# A minibinder for an MGMT family protein from Pseudomonas sp.

Target: MTEHPTACDDPPHPSPAEIRRTALYLTLHQVPQGKVVSYGELAAMAGLGRAARWVGRLLSQLPHDTTLPWHRVLGAGGRISLPAGTASGDEQRARLRAEGVTVSNNRVDIRRHGWRPIEHSG

Starting binder: MSLEEIAEEIEDRFSPVYLEISKENPNAERTFFIFEGPEEPDPELPLPPNSLSIFLRFKDGSLGELVIPLENISEGKIEEYRQKFIELIEKYKQ

The two are predicted to dock like this:
């Protein structure tokens, strides 16, 4: 026999915003070392449509000590969205290179390093 | 010139501006340039498609945003947005 709480104001579920954020974080956590995805691809994989700008907003707000592999998320065409010379931009390039990803002319070769699990399901 | 190439040109023009200003005003601690087109609008966030989004993260946790529609954008319009970008970075200099 399961007892149910009687509290009147107890919220039953996470908000839609929490659901979207959690889905994105779970999807981002799955991006393998040495692979990259675009902002729009990550959103689509998380079931959010191609909401690239929403993903970019969310990632820009991550704390500096996050363990999420934000460095594996790039702009269209494999372009790195954090400028070289900034602390975060240099960190992203260094972490990608440490994973064996070639970074040249502010770009990653997405044909070599792109992660496309949805295309493999077809 | 593709919309992606236009976005890259804008990023290349704006990034040195950010780097120069952020040395004098470190409150704007991060900037992101995001383009993914064509983009399907989120019905709860009706943003224009085929746009370059620029995010500025400030040390107080606030976020500045600039959205640049790229279709048929003129050089004069790009310079107008460049000035808006400068103003946004400098808005939080105190």
């Amino acid at each position: 026999m399961t007892e149910h709480p009687t509290a009147c104001d107890d919220p039953p579920h996470p908000s839609p915003a929490e659901i979207r954020r959690t889905a994105l974080y779970l999807t981002l956590h799955q991006v393998p070392q040495g692979k990259v995805v675009s902002y729009g691809e990550l959103a689509a994989m998380a079931g959010l449509g191609r909401a690239a700008r929403w993903v970019g907003r969310l990632l820009s707000q991550l704390p500096h000590d996050t363990t999420l592999p934000w460095h594996r998320v790039l702009g269209a065409g494999g372009r790195i969205s954090l400028p070289a010379g900034t602390a975060s931009g240099d960190e992203q390039r260094a972490r990608l290179r440490a994973e064996g990803v070639t970074v040249s002319n502010n770009r990653v070769d997405i044909r070599r390093h792109g992660w496309r699990p949805i295309e493999h399901s077809g | 010139m593709s919309l992606e190439e236009i976005a890259e040109e804008i990023e290349d023009r704006f990034s040195p501006v950010y780097l120069e200003i952020s040395k004098e005003n470190p409150n704007a601690e991060r900037t992101f340039f995001i383009f993914e087109g064509p983009e399907e609008p989120d019905p709860e966030l009706p943003l224009p498609p085929n746009s370059l989004s620029i995010f500025l993260r400030f040390k107080d946790g606030s976020l500045g945003e600039l959205v640049i529609p790229l279709e048929n954008i003129s050089e004069g319009k790009i310079e107008e947005y460049r000035q808006k970008f400068i103003e946004l970075i400098e808005k939080y200099k105190q």

All structures here are computed, and each effect on binding is a prediction drawn from them rather than a measurement.

## The binder's loop and second strand

Binder loop residue E36 pairs with target R50, hydrogen-bonds to S38 and A76, and rests against A52. Could E36D give the binder a tighter predicted hold?

Yes, the modelled hold is tighter, and this candidate becomes the baseline. D36 keeps target S38 and R50, trading A52 and A76 for hydrogen bonds to the G40 backbone and, through its own backbone, to R50. The shorter acid may seat the loop better, since binder E44 and L45 also gain contacts.

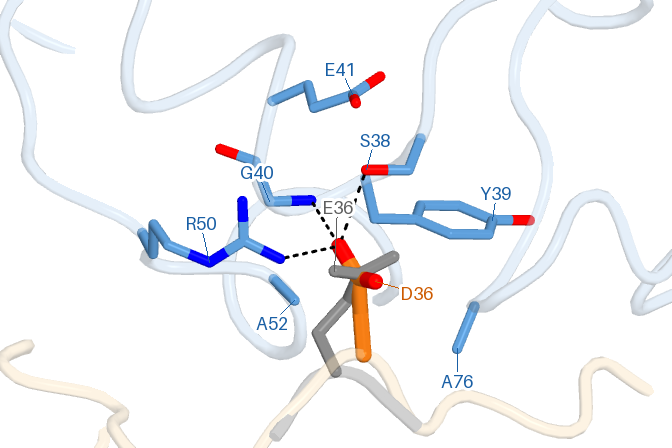
Binder replacement E36D near target S38, G40 and R50, with the old side chain gray, the new one orange and target residues blue. Each close-up shows one of several predicted models, with close polar atoms joined by dashes; the text goes by what most predictions agree on, which may be fewer bonds.

In the binder's first helix, E11 pairs with target R79 and S15 touches P83. Binder P46 has no steady partner, while R57, on the second strand, hydrogen-bonds to the target backbone from S60 to L62. Would E11A/S15T/P46G/R57H tighten or loosen the predicted grip?

Loosen it, in the model. T15 still touches target P83, but A11 loses the salt bridge and H57 reaches only S60. Either loss could contribute, as could a more flexible loop with G46.

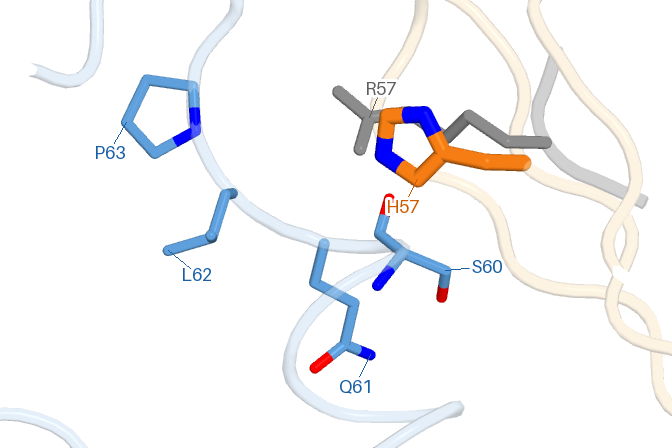
Binder replacement R57H beside target S60, Q61 and L62.

## The first strand and the loop beyond it

Binder I34 lies against target Y39 and G56, F35 bonds backbone to backbone with A76, and E40 grazes R50. Were the binder to carry I34V/F35Y/E40K, how would it fare?

Likely far worse than the baseline, with no reliable bound structure. Valine may fill the space less well, and lysine may be repelled by target R50, but their effects cannot be separated.

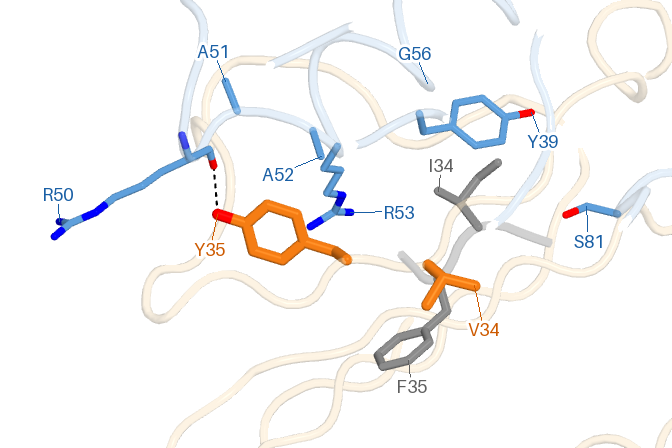
Binder replacements I34V/F35Y with target Y39, R50, A52 and G56.

Binder D12 pairs with target R79 and E29 hydrogen-bonds to H64, while F35 and R57 bond to the target's backbone. Does D12E/E29K/F35L/R57H improve predicted binding?

No, computed binding is much worse, and the model finds no convincing placement. The charge reversal beside target H64 and the shorter reach of H57 are both plausible causes.

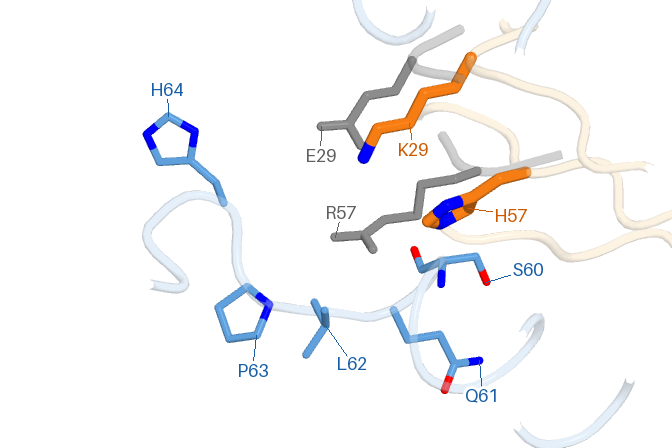
Binder replacements E29K/R57H near target S60, Q61 and H64.

Binder F32, on the first strand, rests against target S60 and L82. Does F32R disrupt the modelled association?

Yes, predicted association is badly disrupted, leaving no dependable structure to inspect. This baseline may be unable to accommodate a charge in place of the nonpolar ring.

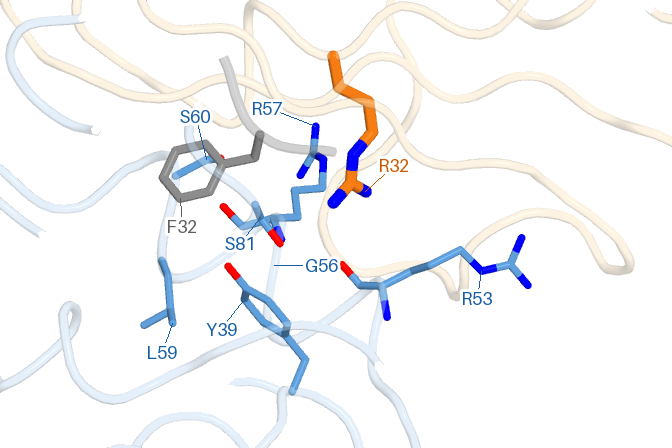
Binder replacement F32R, laid onto the baseline's pose, near target Y39, L59 and S60.

In the binder's loop, E40 only brushes target R50. Is predicted binding gained or reduced with E40L?

Reduced, and sharply: the model cannot place the binder with confidence. So faint a contact does not explain the drop. The acid may matter through longer-range attraction to the target's arginines, or through the loop's shape.

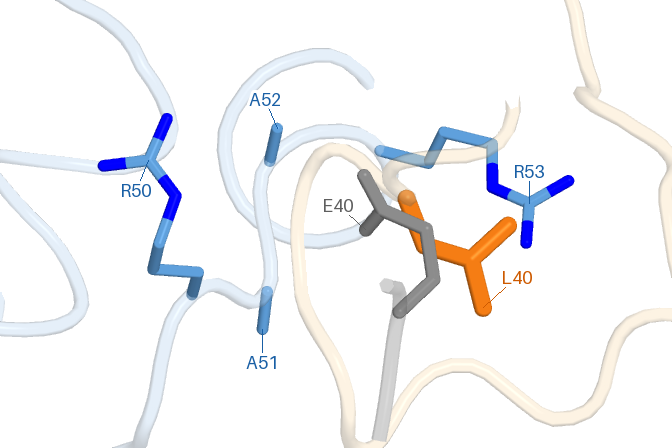
Binder replacement E40L, laid onto the baseline's pose, beside target R50 to R53.

## The first helix and the loop

Binder E8 touches target R79 and pairs with R107. Binder E29 meets target H64, L47 meets R53, and L63 lies on R57 and Q61. Could E8R/E29M/L47V/L63I tighten the predicted hold?

No, the computed hold is far looser, with no trustworthy pose. R8 would bring positive charge toward the target's arginines, a likely cost, though the other replacements may share the blame.

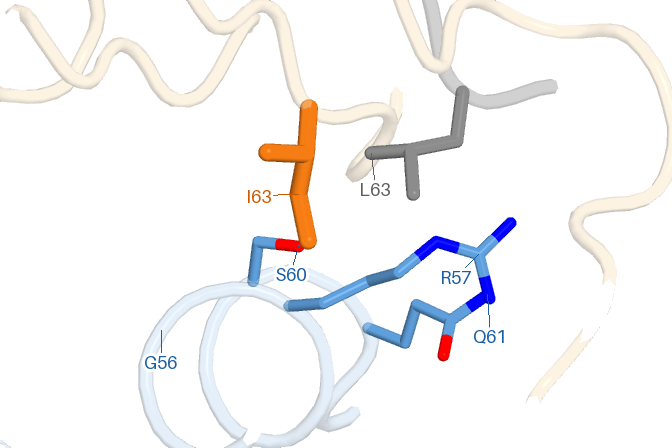
Binder replacement L63I, laid onto the baseline's pose, near target R57, S60 and Q61.

Binder L19, in the first helix, covers target G85 and T86. Binder P41 has no lasting contact, and R57 bonds to the target backbone around Q61. Would L19Q/P41Y/R57H tighten or loosen the modelled grip?

Loosen it greatly, by prediction. Q19 finds the backbone of target A84 and Y41 reaches R50 and A51, but H57 retains only S60, and binder F35 and D36 lose backbone bonds. The shorter residue at 57 or a reshaped loop may outweigh the gains.

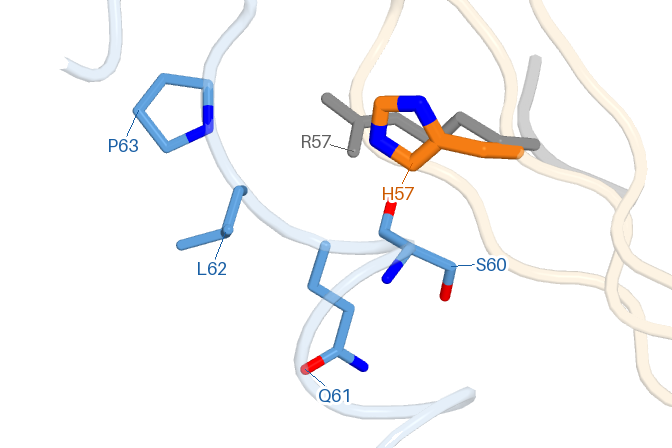
Binder replacement R57H next to target S60, Q61 and L62.

Binder L19 still covers target G85 and T86, while P38 in the loop and I68 on the third strand have no steady partners. With L19Q/P38E/I68V, how would the binder fare?

Likely better, and this candidate becomes the baseline. Q19 hydrogen-bonds to the backbone of target A84, E38 forms a salt bridge with R50, and V68 stays out of contact. Another acid plausibly suits this positive patch, although no replacement is isolated. Q19 also appears in the previous candidate, so it guarantees nothing.

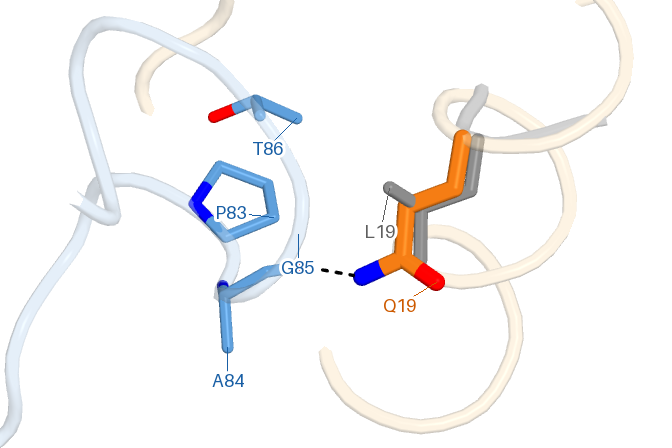
Binder replacement L19Q beside target A84, G85 and T86.

## The first strand and its neighbours

Binder R30 touches target S88, and E44 touches R20. Binder E39 lies along target A51 to R53, bonding to the backbone and pairing with R53. Does R30S/E39V/E44D improve predicted binding?

No, modelled binding is much worse. D44 gains a salt bridge with target R20, but S30 makes only faint contact and V39 just leans on R50. Valine can replace neither the charge nor the hydrogen bonds of E39, which may be the main cost.

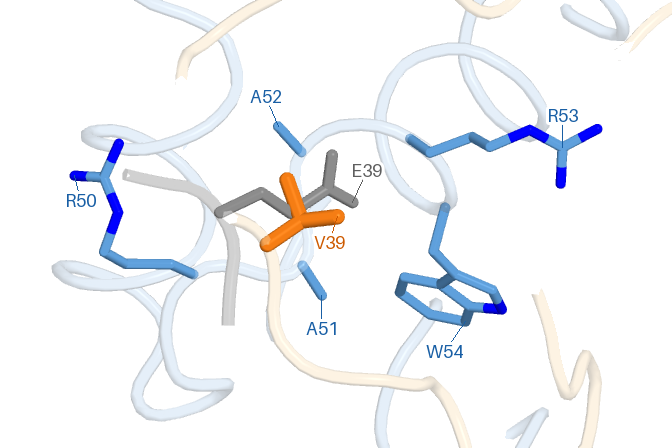
Binder replacement E39V near target R50, A52 and R53.

Binder E8 meets target R79 and R107, and I34 nestles among Y39, A52, R53 and G56. Binder E44 touches target R20, and L47 touches R53. Does E8R/I34Q/E44D/L47W disrupt the predicted association?

Yes, severely in the model. W47 spreads onto target W54 and R57, but R8 faces like charges, Q34 loses A52 and G56, and D44 hardly reaches R20. Binder F33 also loses its backbone bond to target S81. Repulsion and a poorly seated strand are reasonable explanations.

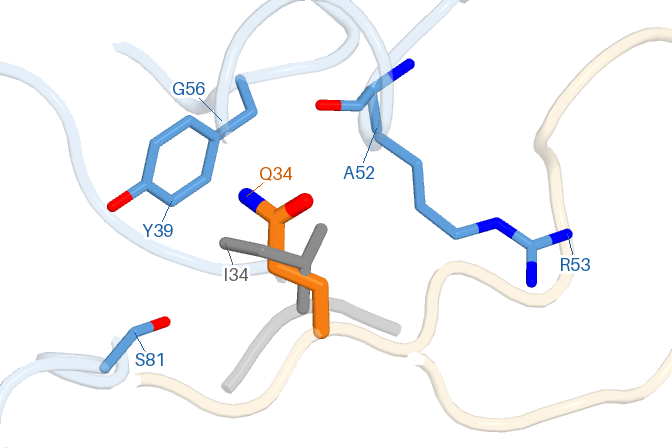
Binder replacement I34Q among target Y39, A52, R53 and G56.

Binder F32 rests on target S60 and L82, D36 pairs with R50, S51 hydrogen-bonds to R53, and V67 grazes R53. Is computed binding gained or reduced with F32D/D36G/S51D/V67D?

Greatly reduced, according to the prediction. D32, G36 and D51 only skim the target, and D67 has no steady contact. Extra negative charge does not appear to compensate for lost packing and a lost salt bridge.

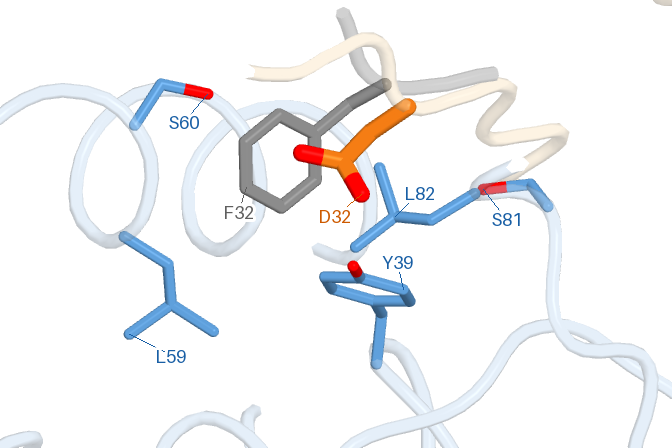
Binder replacement F32D near target Y39, S60 and L82.

Binder F32 touches target S60 and L82 in this baseline too. Could F32R alone give a tighter predicted hold here?

No, the modelled hold is again far looser. R32 hydrogen-bonds to target Y39 and the G56 backbone, and lies against L59, S81 and L82. However, binder E39 loses contacts with target A51 and A52, so fitting the arginine may unsettle the loop.

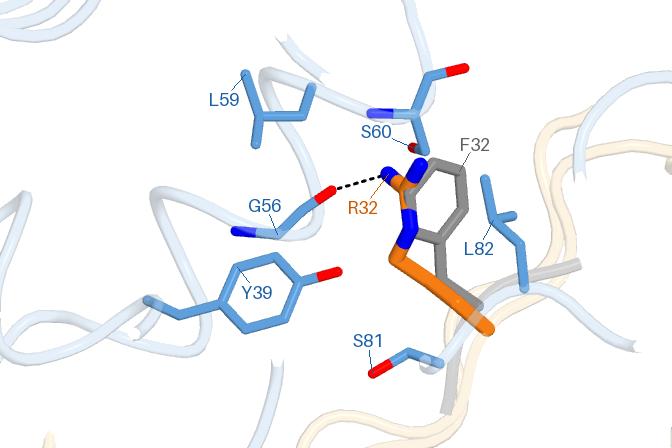
Binder replacement F32R among target Y39, G56, L59 and L82.

Binder S15 and T31 both touch target P83, F32 sits on S60 and L82, and V67 brushes R53. Would S15T/T31I/F32R/V67N tighten or loosen the predicted grip?

Tighten it, in the model, making this the new baseline. T15 and I31 lie on target P83, N67 barely meets R53, and R32 hydrogen-bonds to Y39 and S60. Since F32R alone fares badly, its companions evidently matter. More nonpolar bulk around P83 may position the strand to suit arginine, but no single companion can be credited.

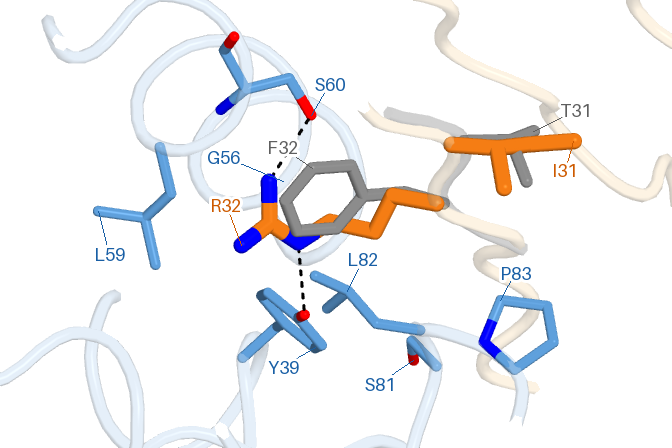
Binder replacements T31I/F32R with target Y39, S60, L82 and P83.

## The binder's acidic side chains

Binder E39 pairs with target R53, bonds to the backbone of A52 and R53, and touches A51. How would the binder fare with E39D?

Likely on par with the baseline, which stays. D39 keeps the salt bridge and the bond to target A52, though it loses A51 and the R53 backbone. Charge seems more important here than length.

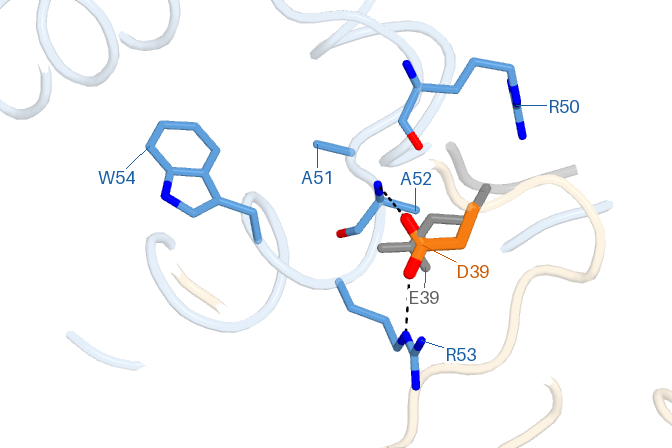
Binder replacement E39D beside target A51, A52 and R53.

Binder E8 pairs with target R79 and R107, D36 pairs with R50, E40 bonds to the R50 backbone, and L45 lies on W54 and R57. Does E8R/D36A/E40K/L45W improve predicted binding?

No, computed binding is worse. W45 keeps the leucine's partners, but R8 meets like charges, A36 merely touches target R53, and K40 scarcely reaches R50. Removing acids that face arginines is the likely cost.

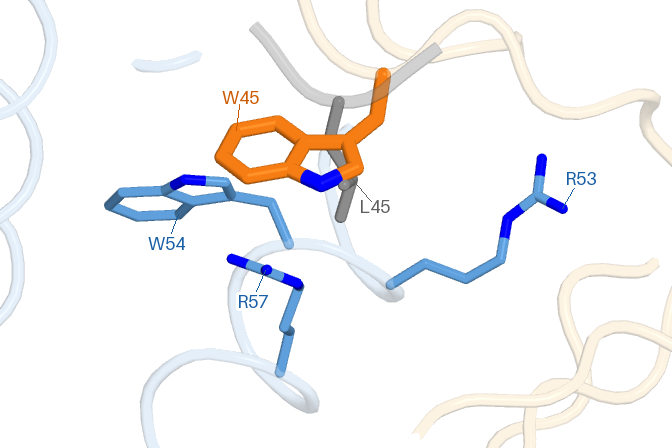
Binder replacement L45W near target R53, W54 and R57.

Binder E8 pairs with target R79 and R107, and Q19 bonds to the backbone of A84 and G85. On the binder's third strand, L63 covers target R57, S60 and Q61, while E65 pairs with R57. Does E8D/Q19N/L63N/E65S disrupt the modelled association?

No, predicted association is about the same, and the baseline stays. D8 preserves the salt bridges, while N19 makes only faint contact, N63 keeps just target Q61, and S65 loses touch. Those lost contacts may be dispensable, or offset by gains such as binder S51 bonding to target R53.

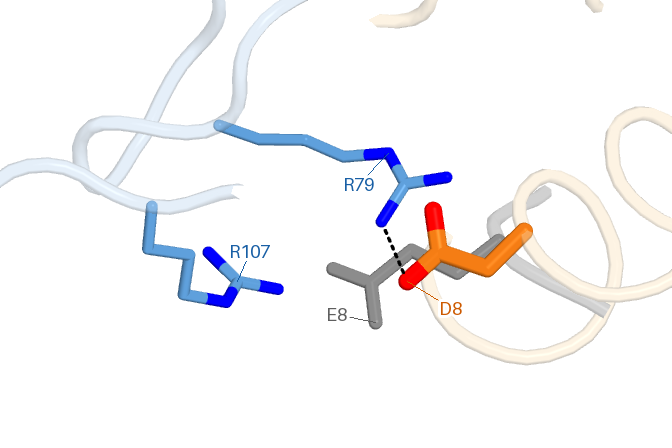
Binder replacement E8D beside target R79 and R107.

Binder E8 and D12 pair with target R79, and E8 also with R107. Binder E39 and E40 bond along target R50 to R53. Is predicted binding gained or reduced with E8L/D12E/E39K/E40L?

Reduced, in the model. L8 touches target R79 without a charge to offer, E12 loses contact, K39 only grazes R50, and L40 shifts to A51 and R53. Binder D36 loses its salt bridge too. Weaker charge pairing in both helix and loop probably contributes.

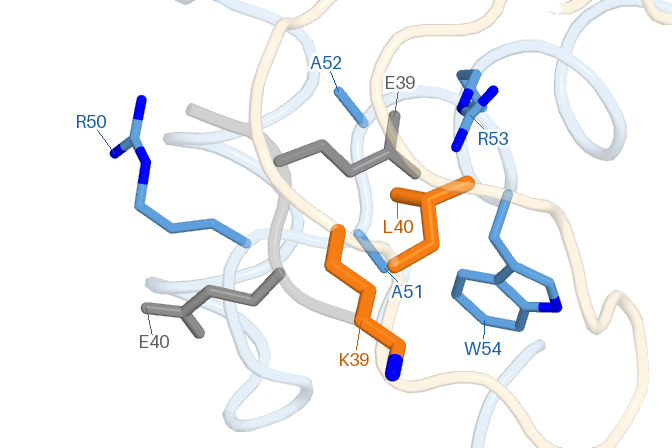
Binder replacements E39K/E40L near target R50 to R53, with the old binder laid onto the new pose.

## What this target wants from a binder

The best design carries S15T/L19Q/T31I/F32R/E36D/P38E/V67N/I68V. It is predicted to bind far better than the starting binder, with a confidently modelled interface.

Its sequence: MSLEEIAEEIEDRFTPVYQEISKENPNAERIRFIFDGEEEPDPELPLPPNSLSIFLRFKDGSLGELNVPLENISEGKIEEYRQKFIELIEKYKQ

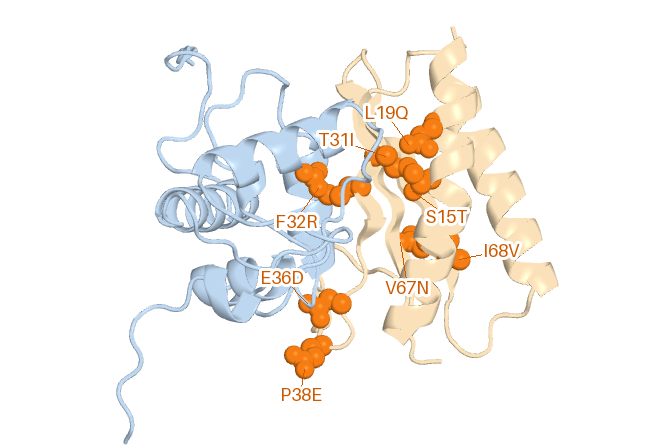
The whole final complex, with the target pale blue, the binder pale orange and side chains that differ from the start as orange spheres.

The predictions favor acids facing the target's arginines. Binder positions 8, 11 and 12 meet target R79, with 8 also reaching R107, and loop positions 36, 38, 39 and 40 line R50 to R53. Aspartate is preferred to glutamate at 36, while either seems acceptable at 8 and 39.

Between these patches, the models favor a closely fitted first strand: binder I34 against target Y39 and G56, the backbone of F33 bonded to S81, and I31 joining the helix's T15 on P83. Arginine at 32 is favored only in the company of S15T/T31I/V67N. Binder L45 and L47 supply nonpolar cover for target W54 and R53, whereas positions 19, 63 and 65 appear more forgiving.

The predictions argue against positive or nonpolar replacements for the acids at 8, 39 and 40, and against F32R alone. Every candidate with R57H, or with valine or glutamine at 34, also has worse predicted binding, though those replacements always come with others.